# Swapping side chains on a minibinder for a streptococcal thioesterase

The surface this binder covers is a stretch of β-strands and adjoining loops, where hydrophobic side chains lie among polar and charged ones. It belongs to a thioesterase domain-containing protein from Streptococcus, and the binder is an 86-residue minibinder.

Target sequence: MSDNHLHEIRVFENFDMVSFEKGHVIVTTEVVDKSLNYYGFAHGGYIFTLCDQISGLVSISTGFDAVTLQSSINYLKSGKLGDTLLIDGRCVHDGRTTKVVDVTVTNQLKQEVAKATFTMFVTGKRKDD

Starting binder: DPDDVDIVWVELEADDGDTVLAVLVLDKNNKVKGKKARLTTLNGVLYTGATFTNIDVSDDGKIITIVVDLSADNGEVKTMSATLTR

Predicted complex (target, then binder):
Amino acid sequence: MSDNHLHEIRVFENFDMVSFEKGHVIVTTEVVDKSLNYYGFAHGGYIFTLCDQISGLVSISTGFDAVTLQSSINYLKSGKLGDTLLIDGRCVHDGRTTKVVDVTVTNQLKQEVAKATFTMFVTGKRKDD
Amino acid sequence: DPDDVDIVWVELEADDGDTVLAVLVLDKNNKVKGKKARLTTLNGVLYTGATFTNIDVSDDGKIITIVVDLSADNGEVKTMSATLTR
């Protein structure tokens, strides 16, 4: 039984790093056909997964591996096929056990598509090199 | 605050009218902290690289000039530019 009845949603096909600084990571991606829901808009799970990935990258930018403990997301505007989404992740609490990351998703028209907050649980310190 | 940035969306244009979207990230002193131009197919040629050959931000941050060379694997180069006021 292969995937005859299940639509794959792809997330990380064209993700580009724009800026990577301690506690602040900015990436862009293009909404493609494989990222759409039944109604032809960017799937909510696709948007969430982009935000979750960025929260992990923000944790890495502070020198630590971390996993998502809790999150909250609001979907403010639909993403459309061919939109360029900018995902801006900012560490707003850089604790020893937890980090809190605010994520904003905007489109090329400067409209807010989603806003999220992630609590990341630190699992280890990254080695230099 | 030192972590505040300004995100600037720019529509770059070639002499033939083709356009490509780019984004700049500027700090509070109008210094470039990040940049990216969208890599895409134009007139049947896939551009896989981008080089920002000029980024000039006026002292007050109001005038931004950008020049980008898009490069394809076959060696073709397409120059894209914009000047914007904000």

Every structure and every change in binding described here comes from computation, not measurement. Each candidate is made from the running best, initially the starting binder, and compared with it.

## 1. Lys36Tyr

Lys36, on the binder's third strand, forms a salt bridge with the target's Asp16. Can an aromatic ring stand in for that charge?

Predicted affinity is lower, and the swap is dropped. The calculation cannot place this candidate reliably, so its contacts are unknown. Tyrosine is neutral, making the loss of the salt bridge a likely cause.

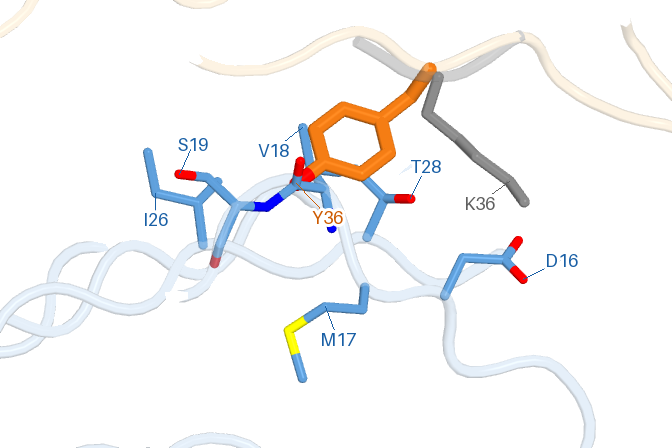
Lys36Tyr laid onto the earlier pose near target Asp16 and Val18, with the old side chain gray, the new one orange and target residues blue. Throughout, dashed lines are the polar contacts of just the one model drawn; the text goes by what most predictions agree on, which may be fewer bonds.

## 2. Val25Ala

Val25, on the binder's second strand, rests against the target's Ile26. What happens when it shrinks?

The calculation disfavors the swap, so valine stays. No dependable pose emerges, but alanine may be too short to fill this hydrophobic spot.

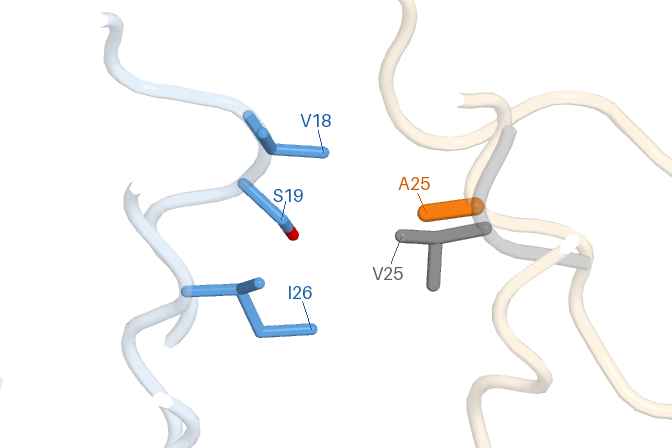
Val25Ala beside target Val18, Ser19 and Ile26.

## 3. Trp9Glu+Arg38Gln

Trp9, on the binder's first strand, lies across the target's Thr84, Leu86, Asn107, Gln108 and Lys110. In a binder loop, Arg38 pairs with target Glu30. How do glutamate and glutamine fare in their places?

Predicted affinity is much lower, and both swaps are discarded. The binding geometry is uncertain. Removing a broad ring and removing a salt bridge could each be costly, and this candidate cannot separate them.

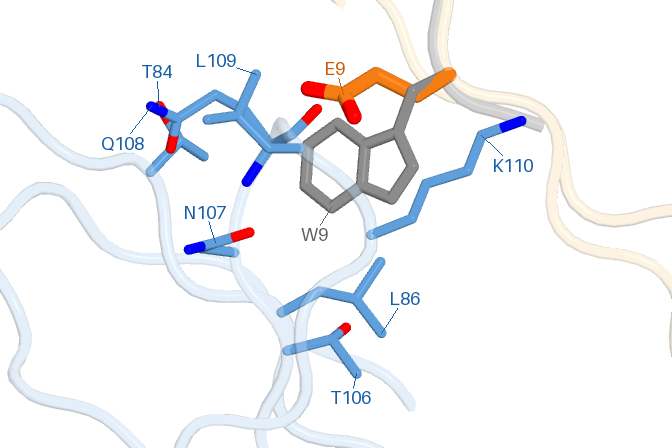
Trp9Glu laid onto the earlier pose, near target Thr84, Leu86, Gln108 and Lys110.

## 4. Trp9Phe

Will a smaller aromatic serve on the target patch that the binder's Trp9 covers, around Thr84, Leu86 and Gln108?

Phenylalanine is disfavored by the calculation, and tryptophan remains. Without a trustworthy pose we can only infer why: the patch may need the full breadth of the indole, which neither phenylalanine nor glutamate offers.

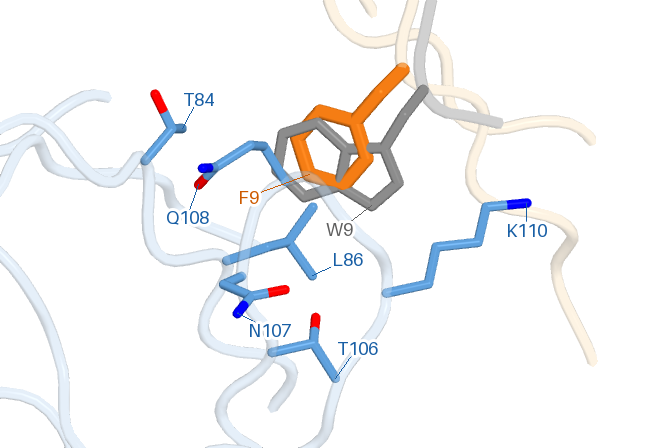
Trp9Phe among target Thr84, Leu86, Asn107, Gln108 and Lys110.

## 5. Ile7Leu+Lys35Arg

Ile7, on the binder's first strand, touches target Leu86, while Lys35, on the third, only grazes target Val18. What do two conservative swaps do?

They give a far lower predicted affinity, and neither is kept. The candidate has no reliable placement, so contacts cannot explain the drop. Leucine lacks the β-branching that suits strands, but the bulkier arginine could also be responsible.

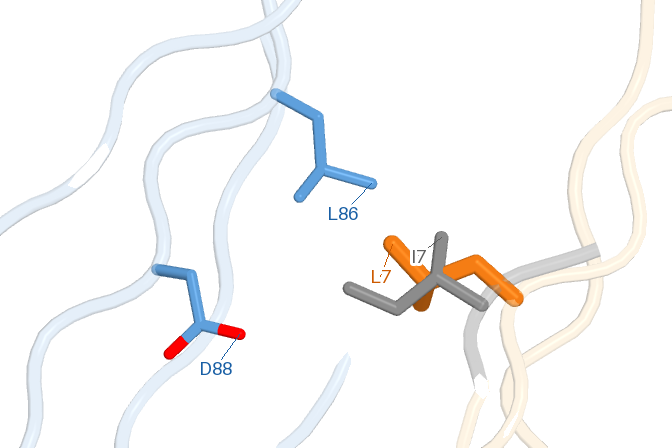
Ile7Leu near target Leu86 and Asp88.

## 6. Arg38Tyr

The binder's Arg38 both leans on the target's Glu30 and pairs with its charge. Is tyrosine a suitable partner for that glutamate?

Predicted affinity is lower, so the running best is unchanged. The pose is unresolved, but tyrosine, like glutamine earlier, removes the positive charge that Glu30 probably favors.

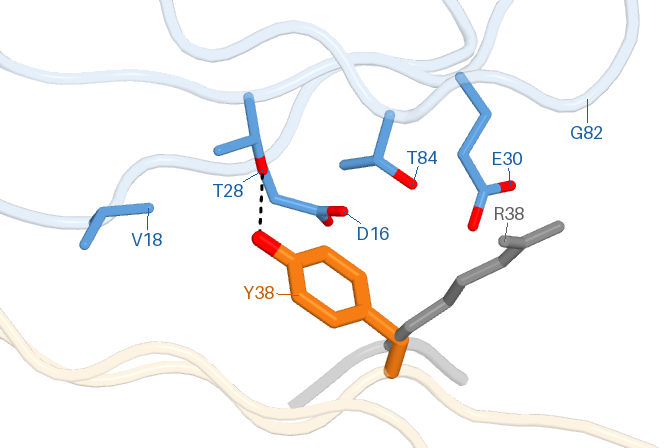
Arg38Tyr near target Thr28, Glu30 and Thr84.

## 7. Asp3Tyr+Arg38Lys

Asp3, in the binder's N-terminal loop, just brushes the target's His24 and Arg90, and Arg38 holds the bridge to target Glu30. What follows from a ring at the first site and lysine at the second?

The calculation strongly favors this candidate, which becomes the running best with both swaps. Tyr3 nestles against the target's Gly23, His24, Arg90 and Cys91 and hydrogen-bonds to the Cys91 backbone. Lys38 preserves the salt bridge. Elsewhere, binder Ile7 gains a backbone hydrogen bond to target Lys110, and Trp9 loses touch with target Asn107. The ring's new contacts are a plausible source of the gain, though the swaps arrive together.

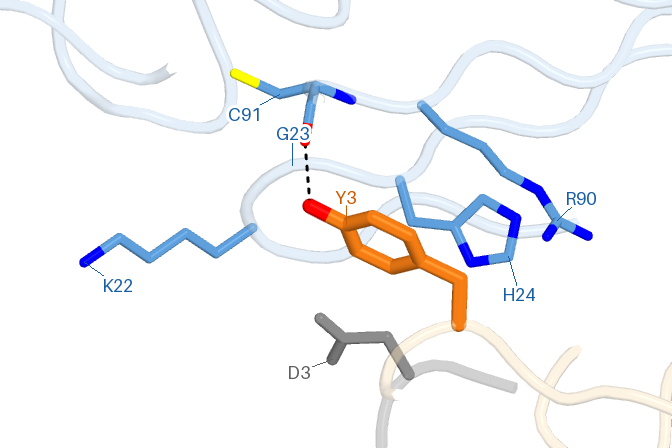
Asp3Tyr beside target Gly23, His24, Arg90 and Cys91.

## 8. Tyr3Asp+Val5Asp

Binder Tyr3 now sits between the target's Gly23, His24, Arg90 and Cys91, and Val5, in the same loop, leans on His24. How does the loop do with aspartate at both positions?

Predicted affinity is sharply lower, and the pair is rejected. Asp3 hardly reaches Arg90, while Asp5 stays against His24 and hydrogen-bonds to it. Binder Lys33 gains packing on target Glu21, but binder Asp1 loses a salt bridge to Arg90, and the Ile7 bond to Lys110 disappears. Either swap could be unsettling this end of the interface.

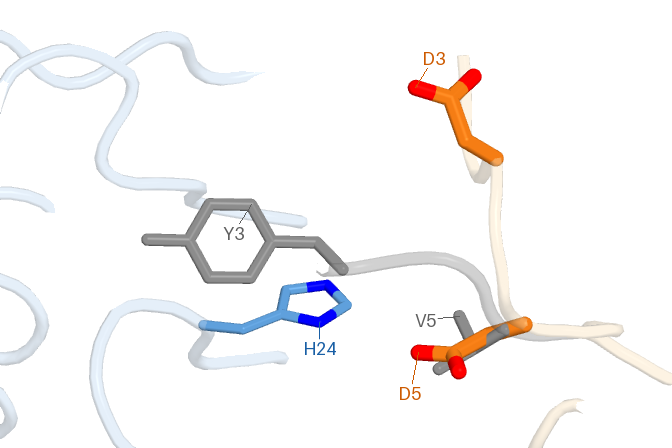
Tyr3Asp+Val5Asp near target His24, with the old binder laid onto the new pose.

## 9. Tyr3Asp+Asp56Ser

What if binder Tyr3, with its hold around target His24 and Cys91, becomes aspartate alongside a swap at Asp56, a fourth-strand residue with no lasting target contact?

This pair is heavily disfavored by the calculation and set aside. Asp3 only skims His24 and Arg90, Ser56 makes no stable contact, and the Asp1 bridge and Ile7 bond are again lost. Since Lys38 is still present, the result points to Tyr3 as the main source of the earlier gain, although an indirect effect of Ser56 remains possible.

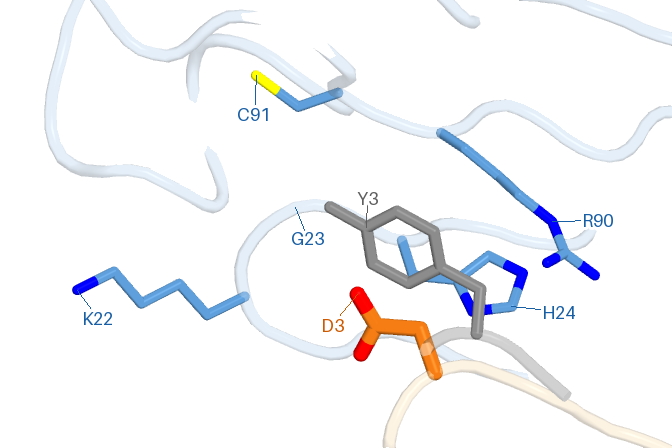
Tyr3Asp beside target Gly23, His24, Arg90 and Cys91.

## 10. Pro2Met

Pro2, in the binder's N-terminal loop, has no consistent contact with the target. Does a longer, flexible side chain make a difference?

Predicted affinity is essentially unchanged, and proline stays. Methionine finds no lasting partner either, which probably explains the indifference.

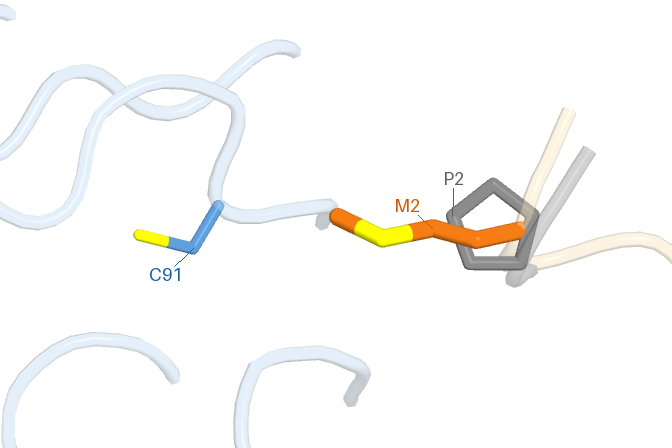
Pro2Met near target Cys91.

## 11. Tyr3Glu+Val5Thr

Binder Tyr3 covers target Arg90 and its neighbors, and Val5 touches target His24. Can a longer acid and a polar look-alike of valine take over?

The calculation strongly disfavors them, and neither is carried forward. Glu3 makes only glancing contact with Arg90. Thr5 stays on His24 and hydrogen-bonds to Arg90, which binder Pro2 now touches too. The Asp1 bridge, the Ile7 bond and binder Leu21's contact with target Gln108 all go. An acid seems a poor substitute for the ring even beside an arginine, though threonine may share the cost.

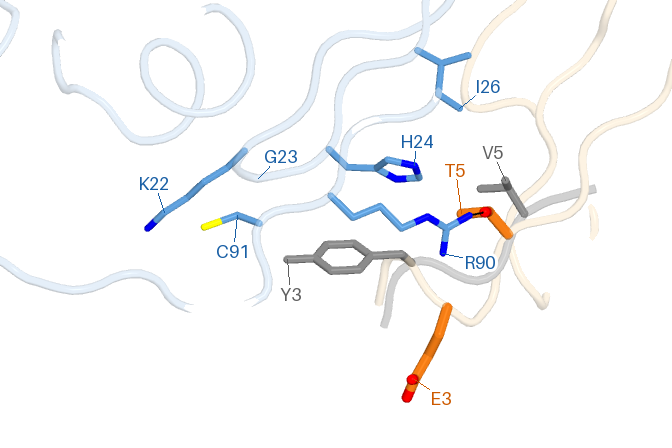
Tyr3Glu+Val5Thr near target His24, Ile26, Arg90 and Cys91.

## 12. Val5Asp

With Tyr3 in place, what does aspartate alone do where binder Val5 meets the target's His24?

Predicted affinity is far lower, so valine is retained. Asp5 touches His24 and hydrogen-bonds to it, and Lys33 gains packing on Glu21, but Ile7 loses its bond to Lys110. The new hydrogen bond probably cannot repay the cost of drawing a carboxylate away from water.

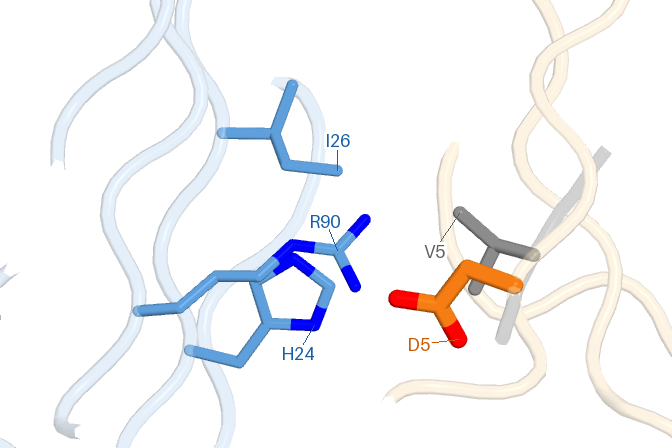
Val5Asp near target His24, Ile26 and Arg90.

## 13. Leu21Val+Lys36Glu

Leu21, on the binder's second strand, contacts the target's Thr84 and Gln108, and Lys36 pairs with target Asp16. What comes of shortening one and reversing the charge of the other?

The result is a much lower predicted affinity, and both swaps are dropped. No pose is convincing. Glutamate would likely repel Asp16, and valine may fall short of Gln108, but their shares are unknown.

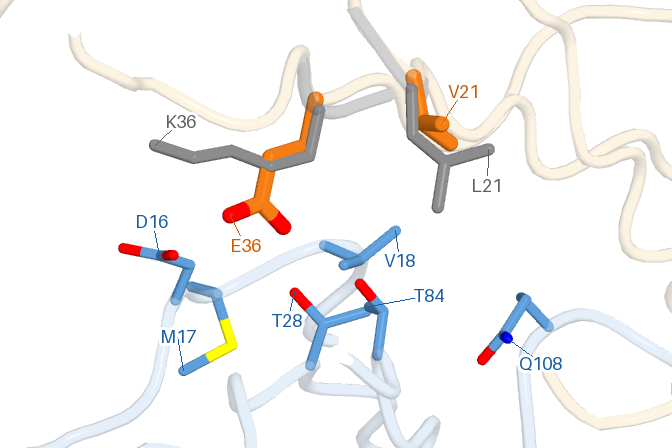
Leu21Val+Lys36Glu laid onto the earlier pose, near target Asp16, Thr84 and Gln108.

## 14. Asp6Met+Leu21Met

Asp6, on the binder's first strand, has no regular target partner, whereas Leu21 meets target Thr84 and Gln108. How does methionine suit these positions?

The candidate is strongly disfavored by the calculation and goes no further. Neither methionine keeps a target contact. Tyr3 gains a backbone hydrogen bond to Arg90, but the Asp1 bridge and Ile7 bond vanish. Leucine's shape may fit better than either replacement tried, although position 21 is never changed alone.

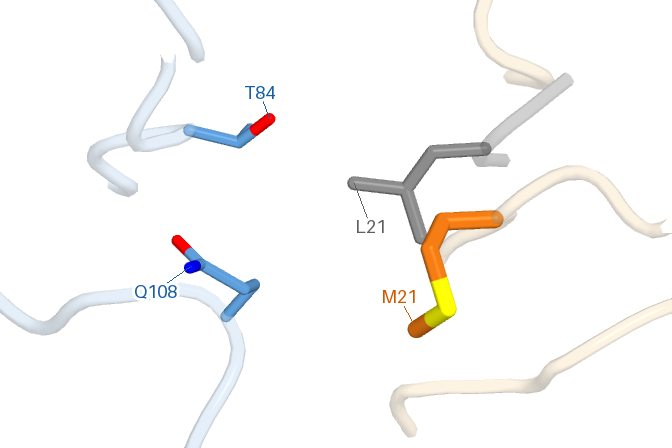
Leu21Met near target Thr84 and Gln108.

## 15. Ala37Phe

Ala37, on the binder's third strand, makes no sustained contact with the target. Is there room for a ring?

Predicted affinity is much lower, and alanine stays. The placement is uncertain, and contacts offer no explanation. Phenylalanine might crowd the binder's own fold.

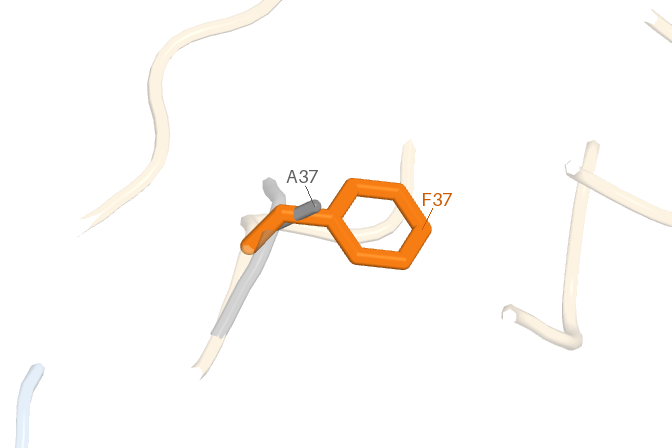
Ala37Phe, with no target residue close enough to be drawn.

## 16. Lys33Tyr

Lys33, also on the binder's third strand, makes a backbone hydrogen bond to target Ser19 and a salt bridge with target Glu21. What does trading this charge for a ring do?

Predicted affinity is higher, and the candidate becomes the running best. Tyr33 lies against the target's Ser19, Glu21 and His24 and hydrogen-bonds to His24, while Tyr3 adds a bond to the target's Gly23 backbone. Broader packing and new hydrogen bonds appear to outweigh the lost salt bridge.

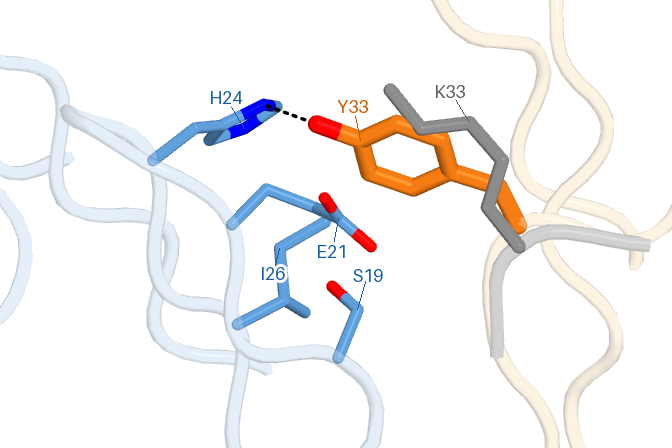
Lys33Tyr beside target Ser19, Glu21, His24 and Ile26.

## What this target wants from a binder

The best design overall carries Asp3Tyr+Lys33Tyr+Arg38Lys. Its modelled interface is confident, and its predicted affinity is far higher than the starting binder's.

Final binder: DPYDVDIVWVELEADDGDTVLAVLVLDKNNKVYGKKAKLTTLNGVLYTGATFTNIDVSDDGKIITIVVDLSADNGEVKTMSATLTR

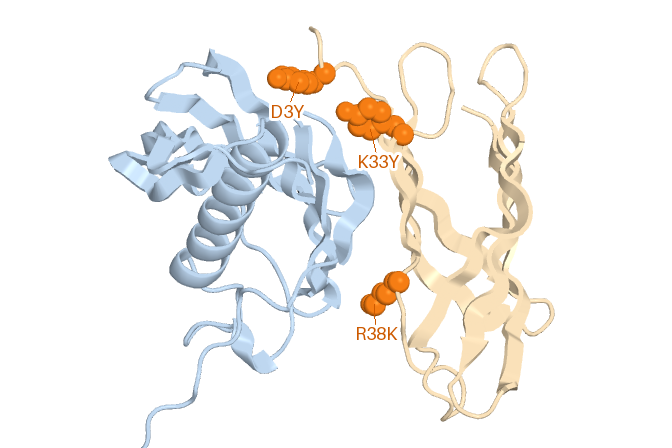
The final complex, with the target pale blue, the binder pale orange and side chains that differ from the start as orange spheres.

The predictions favor tyrosines at binder positions 3 and 33, where each combines packing on the target's His24 with hydrogen bonding, and a nonpolar valine at 5. They favor keeping Trp9 across target Thr84, Leu86, Gln108 and Lys110, and valine over alanine at 25. Binder Ile7, Leu21 and Val23 add packing on target Leu86, Gln108 and Val18 respectively, though none is tested alone.

Positive charges are favored at binder positions 36 and 38, opposite target Asp16 and Glu30. Binder Asp1 pairs with target Arg90, and Lys35 joins target Val18 backbone to backbone.

The predictions argue against acids at binder positions 3 and 5, a smaller side chain at 9, loss of the positive charge at 36 or 38, and a bulky ring at 37.